The target was the ribonuclease VapC.

Target sequence: MLVFDTTFLLDYLDGVDATADYLAANEAKPFHAVSLSLFEVYRGAAQAGGSDQLETAADGLAWLDALPLTEPAAREAALIEASLLDDGACVNLGDTLIAGVCRHHDARIVTRDDHFDRVPGLDVETY

Starting nanobody, numbered sequentially along the chain: EVQLLESGGGEVQPGGSLRLSCAASGFTIGRYIISWYRQAPGKQREWVSVILPIGLTSYAESVKGRFTISRDNAKNTLYLQMSSLRAEDTAVYYCAKRGFSSDDDEFHYWGQGTLVTVKP

The two are predicted to dock like this:
Amino acid sequence: MLVFDTTFLLDYLDGVDATADYLAANEAKPFHAVSLSLFEVYRGAAQAGGSDQLETAADGLAWLDALPLTEPAAREAALIEASLLDDGACVNLGDTLIAGVCRHHDARIVTRDDHFDRVPGLDVETY
Amino acid sequence: EVQLLESGGGEVQPGGSLRLSCAASGFTIGRYIISWYRQAPGKQREWVSVILPIGLTSYAESVKGRFTISRDNAKNTLYLQMSSLRAEDTAVYYCAKRGFSSDDDEFHYWGQGTLVTVKP
Repeated sequence: MLVFDTTFLLDYLDGVDATADYLAANEAKPFHAVSLSLFEVYRGAAQAGGSDQLETAADGLAWLDALPLTEPAAREAALIEASLLDDGACVNLGDTLIAGVCRHHDARIVTRDDHFDRVPGLDVETY
Repeated sequence: EVQLLESGGGEVQPGGSLRLSCAASGFTIGRYIISWYRQAPGKQREWVSVILPIGLTSYAESVKGRFTISRDNAKNTLYLQMSSLRAEDTAVYYCAKRGFSSDDDEFHYWGQGTLVTVKP
């Protein structure tokens, strides 16, 4: 199970070749994004060009299977935040929630961001 | 229902060219990840090329520089332009749409295939 975060999705929509290569190399695996990552992409599109730009972004990401923030995933995110605060690390709320969803599903998160490396028990891959 | 129909296969001499087509119905081809695969006699089906919704393409190393994937969204049709064909390109060629993990019965939707034969 592969989960693409906001950084991957933005690079994909910008036409970055590394994202195409990654998807081709992993064609046999399920492709997901957390709904919060989708929101982050869609809010940028809506701010830049309203509902028309949002619809363009959504059409470009129709191939993704969205993962919701469920109650069990929220529990995982709370444990992640508590652990990071005990270690003196700082990860924003959005990244913490995304990490909670991914850890709940034992998913590999695919990202350009190094913030997820600090999350215990999270499988992180760069592209 | 998702349906894919390949055509354009045939016999060709080494160094020749063919253009394969895949007519799609039941979904909008430009919104999903669509690929070409091939299966040579006695071998496993192998990935050949992909086109992403944003238009980015990728190719198996064995076909880079010789094959070009494209699509026509108005006709809901995927293409594979093959050139500099070799004996090892002889196979049944399939187009495929990726499914979702929630569609556990079929992760990929396949066409029936079209045969390409490159004469020795």

All structures and outcomes here were predicted by computation, and none was measured in an experiment.

## Variant 1: position 54

Following p.Ile54Lys, the target was predicted to be bound worse than by the starting design, which remained the current lead. In CDR2, Ile54 had rested against target Tyr12 and Leu13. The variant could not be placed reliably, but a charged side chain plausibly suited this hydrophobic patch poorly.

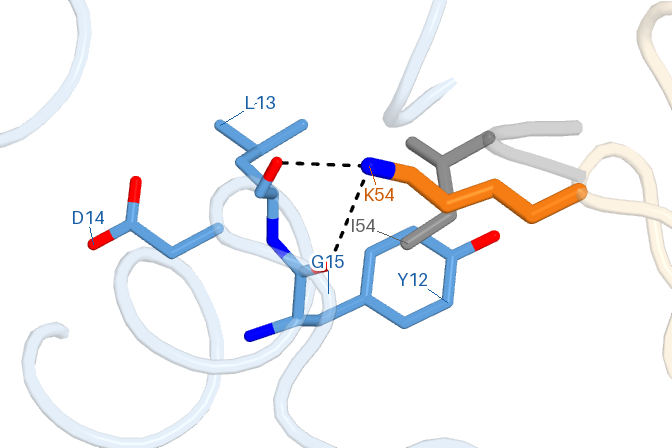
Close-up of p.Ile54Lys, with the old side chain in gray, the new one in orange, and target Tyr12, Leu13, Asp14 and Gly15 in blue. In every panel, a dashed line is a polar contact in that particular model; only those that persist from model to model count as bonds in the text.

## Variant 2: position 102

As far as predicted binding went, p.Ser102Arg was neutral. In CDR3, Ser102 had only grazed target Asp65, whereas arginine lay against target Pro30. The new contact brought no evident net gain, and the edit was not kept.

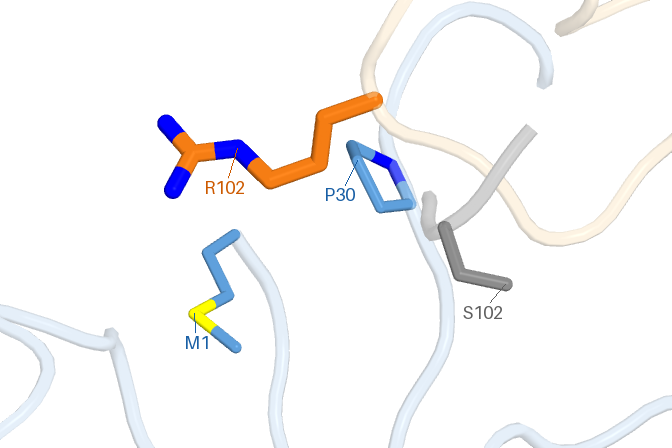
The p.Ser102Arg edit with target Met1 and Pro30, the old binder superimposed on the new pose.

## Variant 3: positions 56 and 107

The change was p.Leu56Val + p.Phe107Tyr, and the computed verdict was destabilizing for binding. Binder Leu56 had covered target Gly15 and Ala20, while Phe107 had leaned on target Lys29 and Pro30. No dependable pose emerged. Valine's shorter reach or tyrosine's added hydroxyl might have been responsible, but the effects could not be separated. Both edits were dropped.

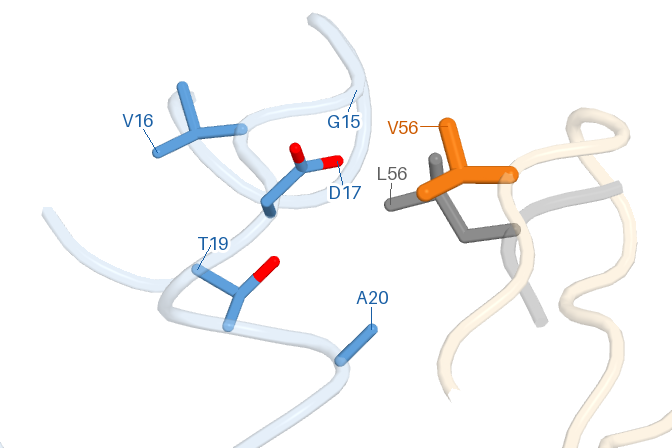
The p.Leu56Val edit with target Gly15, Val16, Asp17, Thr19 and Ala20.

## Variant 4: position 107

With p.Phe107Asp, the modelled complex seemed more loosely bound, and the edit was discarded. The binder's ring had lain against target Lys29 and Pro30, whereas the variant's placement was uncertain. A short carboxylate was probably a poor substitute for nonpolar contact with proline and the lysine's carbon chain.

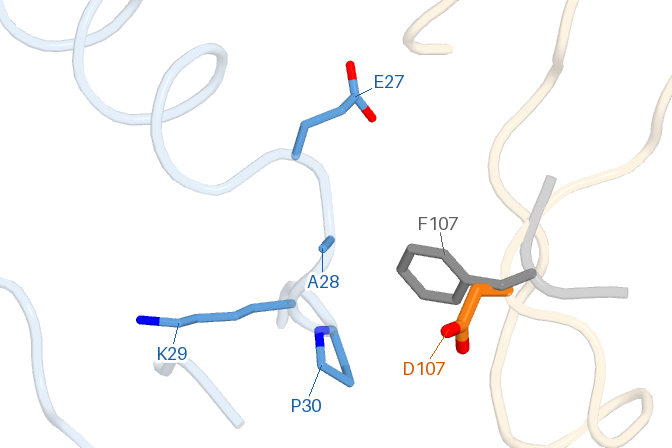
The p.Phe107Asp edit with target Glu27, Ala28, Lys29 and Pro30.

## Variant 5: position 108

When p.His108Asn was introduced, the complex was predicted to be weaker, so histidine stayed. This CDR3 residue had made only glancing contact with target Glu27, and the variant gave no trustworthy pose. The contacts did not explain the loss.

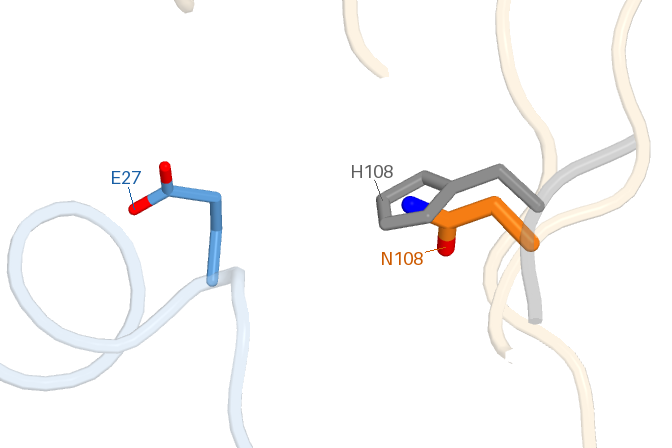
The p.His108Asn edit with target Glu27.

## Variant 6: positions 31 and 56

Relative to the current lead, p.Arg31Phe + p.Leu56Ser was expected to bind worse, and was set aside. In CDR1, Arg31 had formed a salt bridge with target Asp59 and touched Ala62, while binder Leu56 had sat against target Gly15 and Ala20. The new arrangement was unresolved. Losing either the positive charge or the leucine's nonpolar bulk could have mattered.

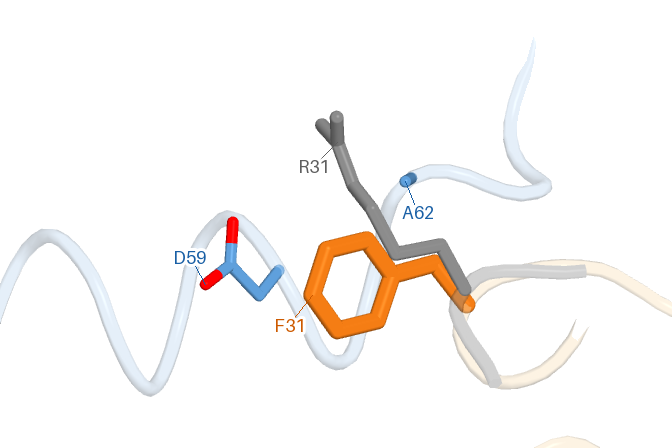
The p.Arg31Phe edit with target Asp59 and Ala62.

## Variant 7: position 100

Following p.Phe100Arg, the target was predicted to be bound far better, and this variant became the current lead. In CDR3, Phe100 had simply rested on target Trp63, Leu64 and Asp65. Arginine preserved the Trp63 contact, hydrogen-bonded to the backbone of Ala62 and Leu64, and formed a salt bridge with Asp65.

Elsewhere, binder Ser58 gained a hydrogen bond to target Asp21, and binder Ser102 gained backbone and side-chain hydrogen bonds to Asp65. Backbone carbonyls and a carboxylate apparently suited a positively charged hydrogen-bond donor better than a phenyl ring.

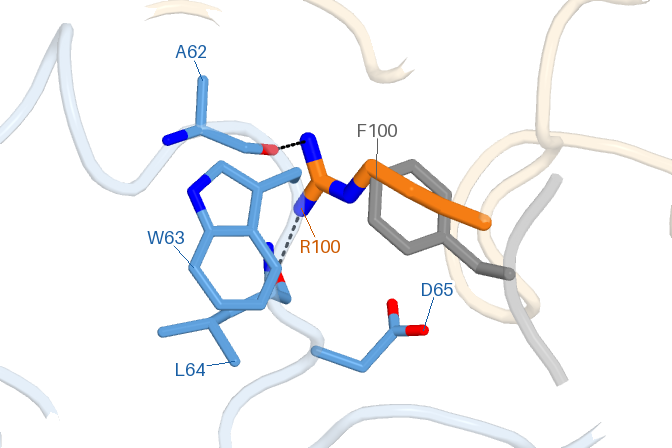
The p.Phe100Arg edit with target Ala62, Trp63, Leu64 and Asp65.

## Variant 8: positions 31 and 100

For predicted binding to the target, p.Arg31Trp + p.Arg100Lys was detrimental. Binder Trp31 gave up the salt bridge to target Asp59 and only skimmed Asp59, Ala62 and Trp63. Binder Lys100 still bonded to the target backbone at Ala62 and Leu64, but lost Trp63 and touched Asp65 without a salt bridge. Either edit could have caused the decline, and both arginines were retained.

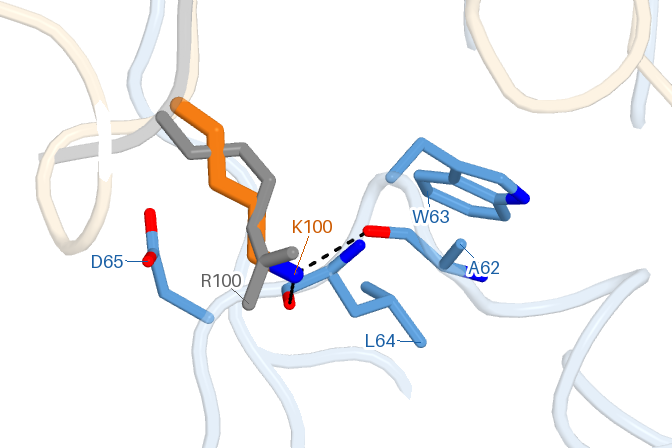
The p.Arg100Lys edit with target Ala62, Trp63, Leu64 and Asp65.

## Variant 9: position 101

This variant carried p.Ser101Ile, which was computed to destabilize binding and was not adopted. In the current lead, Ser101 had hydrogen-bonded to target Asp65 through both backbone and side chain. Isoleucine kept the backbone bond and reached target Pro30, but that packing apparently did not repay the loss of the hydroxyl.

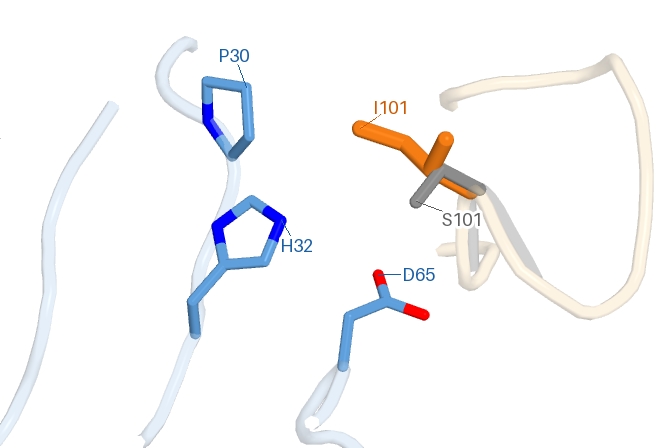
The p.Ser101Ile edit with target Pro30, His32 and Asp65.

## Variant 10: position 98

With p.Arg98Trp, the modelled complex seemed far more loosely bound, and the current lead stood. In CDR3, Arg98 had hydrogen-bonded to the backbone of target Glu27 and Lys29 while lying against Phe31. No convincing pose was found for the variant. A rigid, bulky indole probably could not reproduce arginine's flexible reach and spread of hydrogen-bond donors.

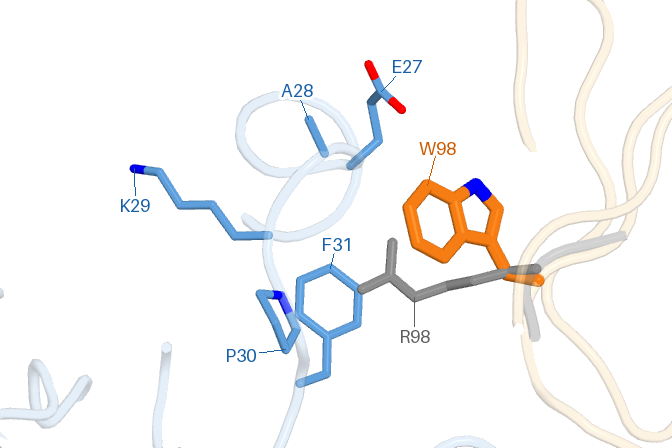
The p.Arg98Trp variant superimposed on the earlier design's pose, with target Glu27 through Phe31.

## Variant 11: position 107

When p.Phe107Asp was introduced again, now alongside Arg100, the predicted complex was weaker. Binder Phe107 had contacted target Ala28, Lys29 and Pro30, whereas aspartate found no lasting partner, even in the lysine. This suggested that the site rewarded nonpolar packing over negative charge, and the edit was left behind.

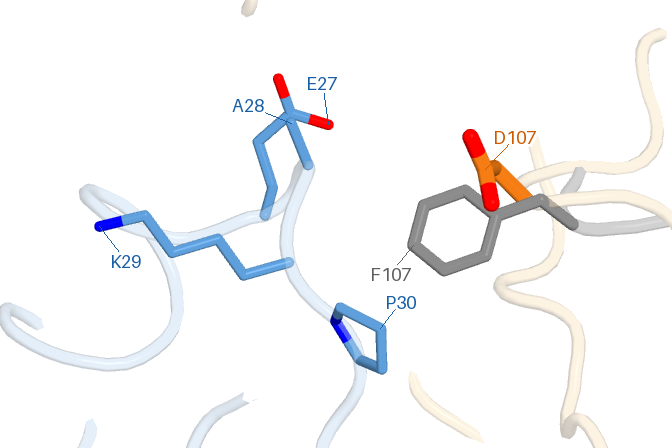
The p.Phe107Asp edit with target Glu27, Ala28, Lys29 and Pro30.

## Variant 12: position 52

Relative to the current lead, p.Leu52Phe was expected to bind far better, and it was carried forward with Arg100. Both the old and new CDR2 side chains met target Tyr12, Ala20 and Leu23, and neighbouring binder Pro53 gained contact with target Gly60. Since position 52 kept the same partners, the larger aromatic ring probably filled this hydrophobic patch more completely.

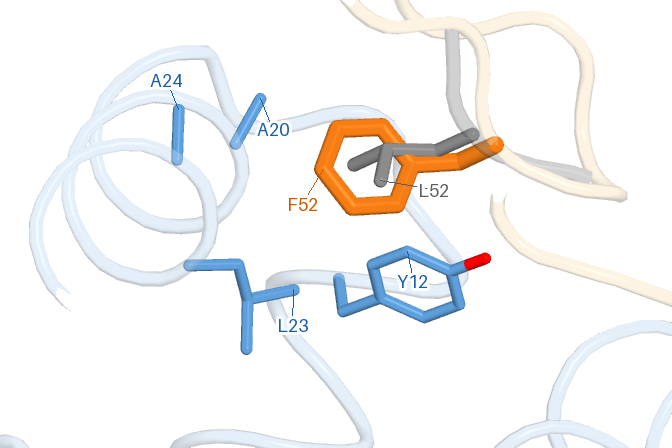
The p.Leu52Phe edit with target Tyr12, Ala20, Leu23 and Ala24.

## Variant 13: position 54

Following p.Ile54Tyr, the target was predicted to be bound far worse than by the current lead. Binder Ile54 had touched target Tyr12 and Leu13. Tyrosine kept Leu13 but exchanged Tyr12 for target Thr56 and Gly60, while binder Leu56 picked up Tyr12. Together with the lysine result, this suggested that the site preferred a compact aliphatic side chain. Isoleucine stayed.

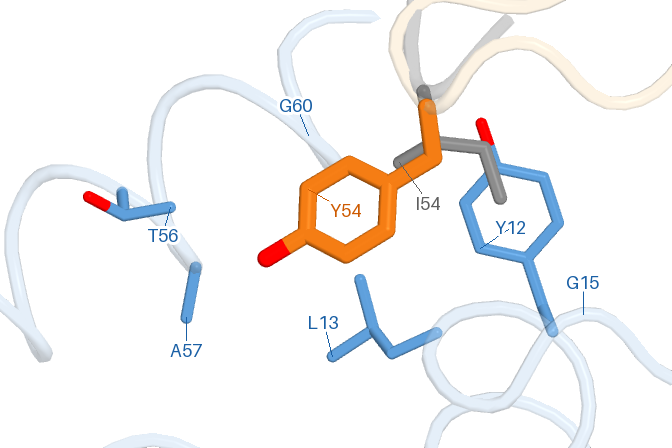
The p.Ile54Tyr edit with target Tyr12, Leu13, Gly15, Thr56, Ala57 and Gly60.

## Variant 14: positions 99 and 107

As far as modelled binding went, p.Gly99Asn + p.Phe107Leu was beneficial, and both edits entered the current lead. Binder position 99 had no persistent target contact before or after. Phe107 had touched target Ala28 and Lys29, whereas leucine met only Ala28, and binder Pro53 lost target Gly60.

The contacts therefore did not explain the gain. Replacing glycine might have restrained CDR3, or leucine might have fitted more easily while remaining nonpolar, but neither edit was tried alone.

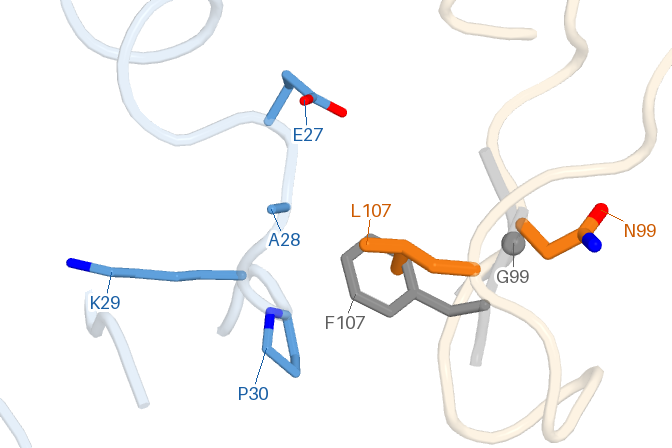
The p.Gly99Asn + p.Phe107Leu edits with target Glu27, Ala28, Lys29 and Pro30.

## Variant 15: positions 52 and 57

The change was p.Phe52Ile + p.Thr57Val, and the computed verdict was strongly destabilizing for binding. Binder Ile52 still met target Tyr12, Ala20 and Leu23, while Val57 lost threonine's faint contact with Ala20. Binder Val50 gained target Ala24, but binder Ile54 and Ser58 lost their packing against Leu13 and Ala20, respectively. A smaller, branched residue at 52 may have seated CDR2 less well, although the edit at 57 could have contributed. Neither was kept.

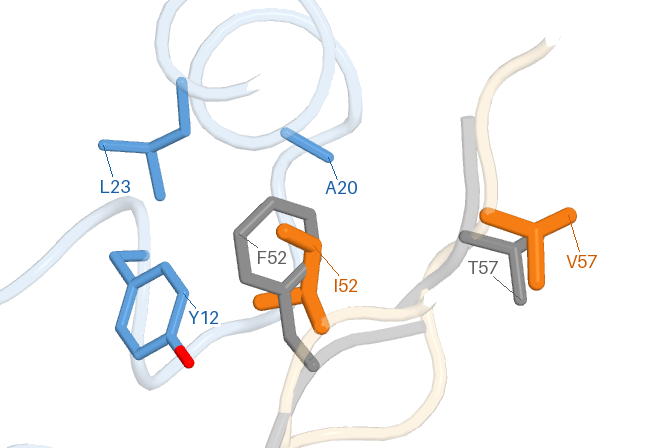
The p.Phe52Ile + p.Thr57Val edits with target Tyr12, Ala20 and Leu23.

## Final design

The best design was variant 14, which carried p.Leu52Phe + p.Gly99Asn + p.Phe100Arg + p.Phe107Leu. It was predicted to bind far better than the starting nanobody, and its interface was modelled with confidence.

Final sequence: EVQLLESGGGEVQPGGSLRLSCAASGFTIGRYIISWYRQAPGKQREWVSVIFPIGLTSYAESVKGRFTISRDNAKNTLYLQMSSLRAEDTAVYYCAKRNRSSDDDELHYWGQGTLVTVKP

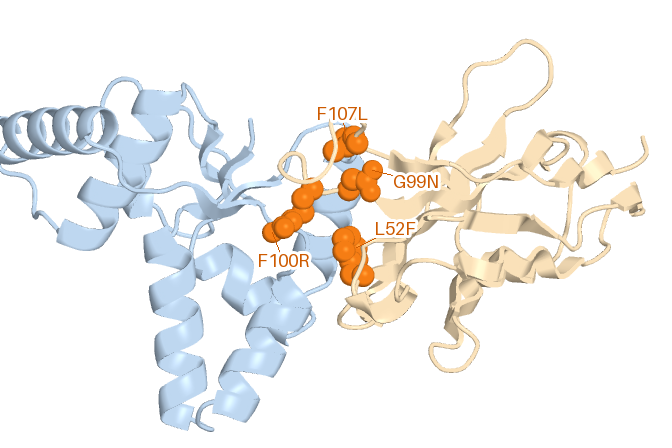
The whole final complex, with the target in pale blue, the binder in pale orange, and side chains that differ from the start as orange spheres.

## What the predictions favored

Against the target's hydrophobic surface around Tyr12, Leu13, Ala20 and Leu23, the predictions favored closely fitted nonpolar residues in CDR2: aromatic phenylalanine at 52 and compact isoleucine at 54. Binder Leu56 extended this patch, though it was only ever replaced in paired edits.

In CDR3 they favored hydrogen-bond donors. Arg98 engaged the target backbone at Glu27 and Lys29, and Ser101 and Ser102 bonded to target Asp65, although position 102 also tolerated arginine. Arginine was preferred at binder position 100, beside target Trp63, Leu64 and Asp65, though the final model showed packing there without the earlier polar bonds. Binder position 107 suited a nonpolar residue, with leucine preferred in combination with Asn99.

Around these sites, binder Arg31 paired with target Asp59, binder Tyr37 and His108 hydrogen-bonded to target Glu27, and binder Ser58 bonded to target Asp21. Binder Ile33, Trp47 and Pro53 added packing across target Phe31, Ala24 and Trp63.

The predictions argued against lysine or tyrosine at binder position 54, tryptophan at 98, isoleucine at 101, aspartate at 107 and asparagine at 108. Paired edits that removed Arg31, Phe52, Leu56 or Arg100 also fared worse. Overall, they favored snug hydrophobic side chains on the target's nonpolar patches, with arginines and small hydroxyl groups facing its exposed backbone and acidic residues.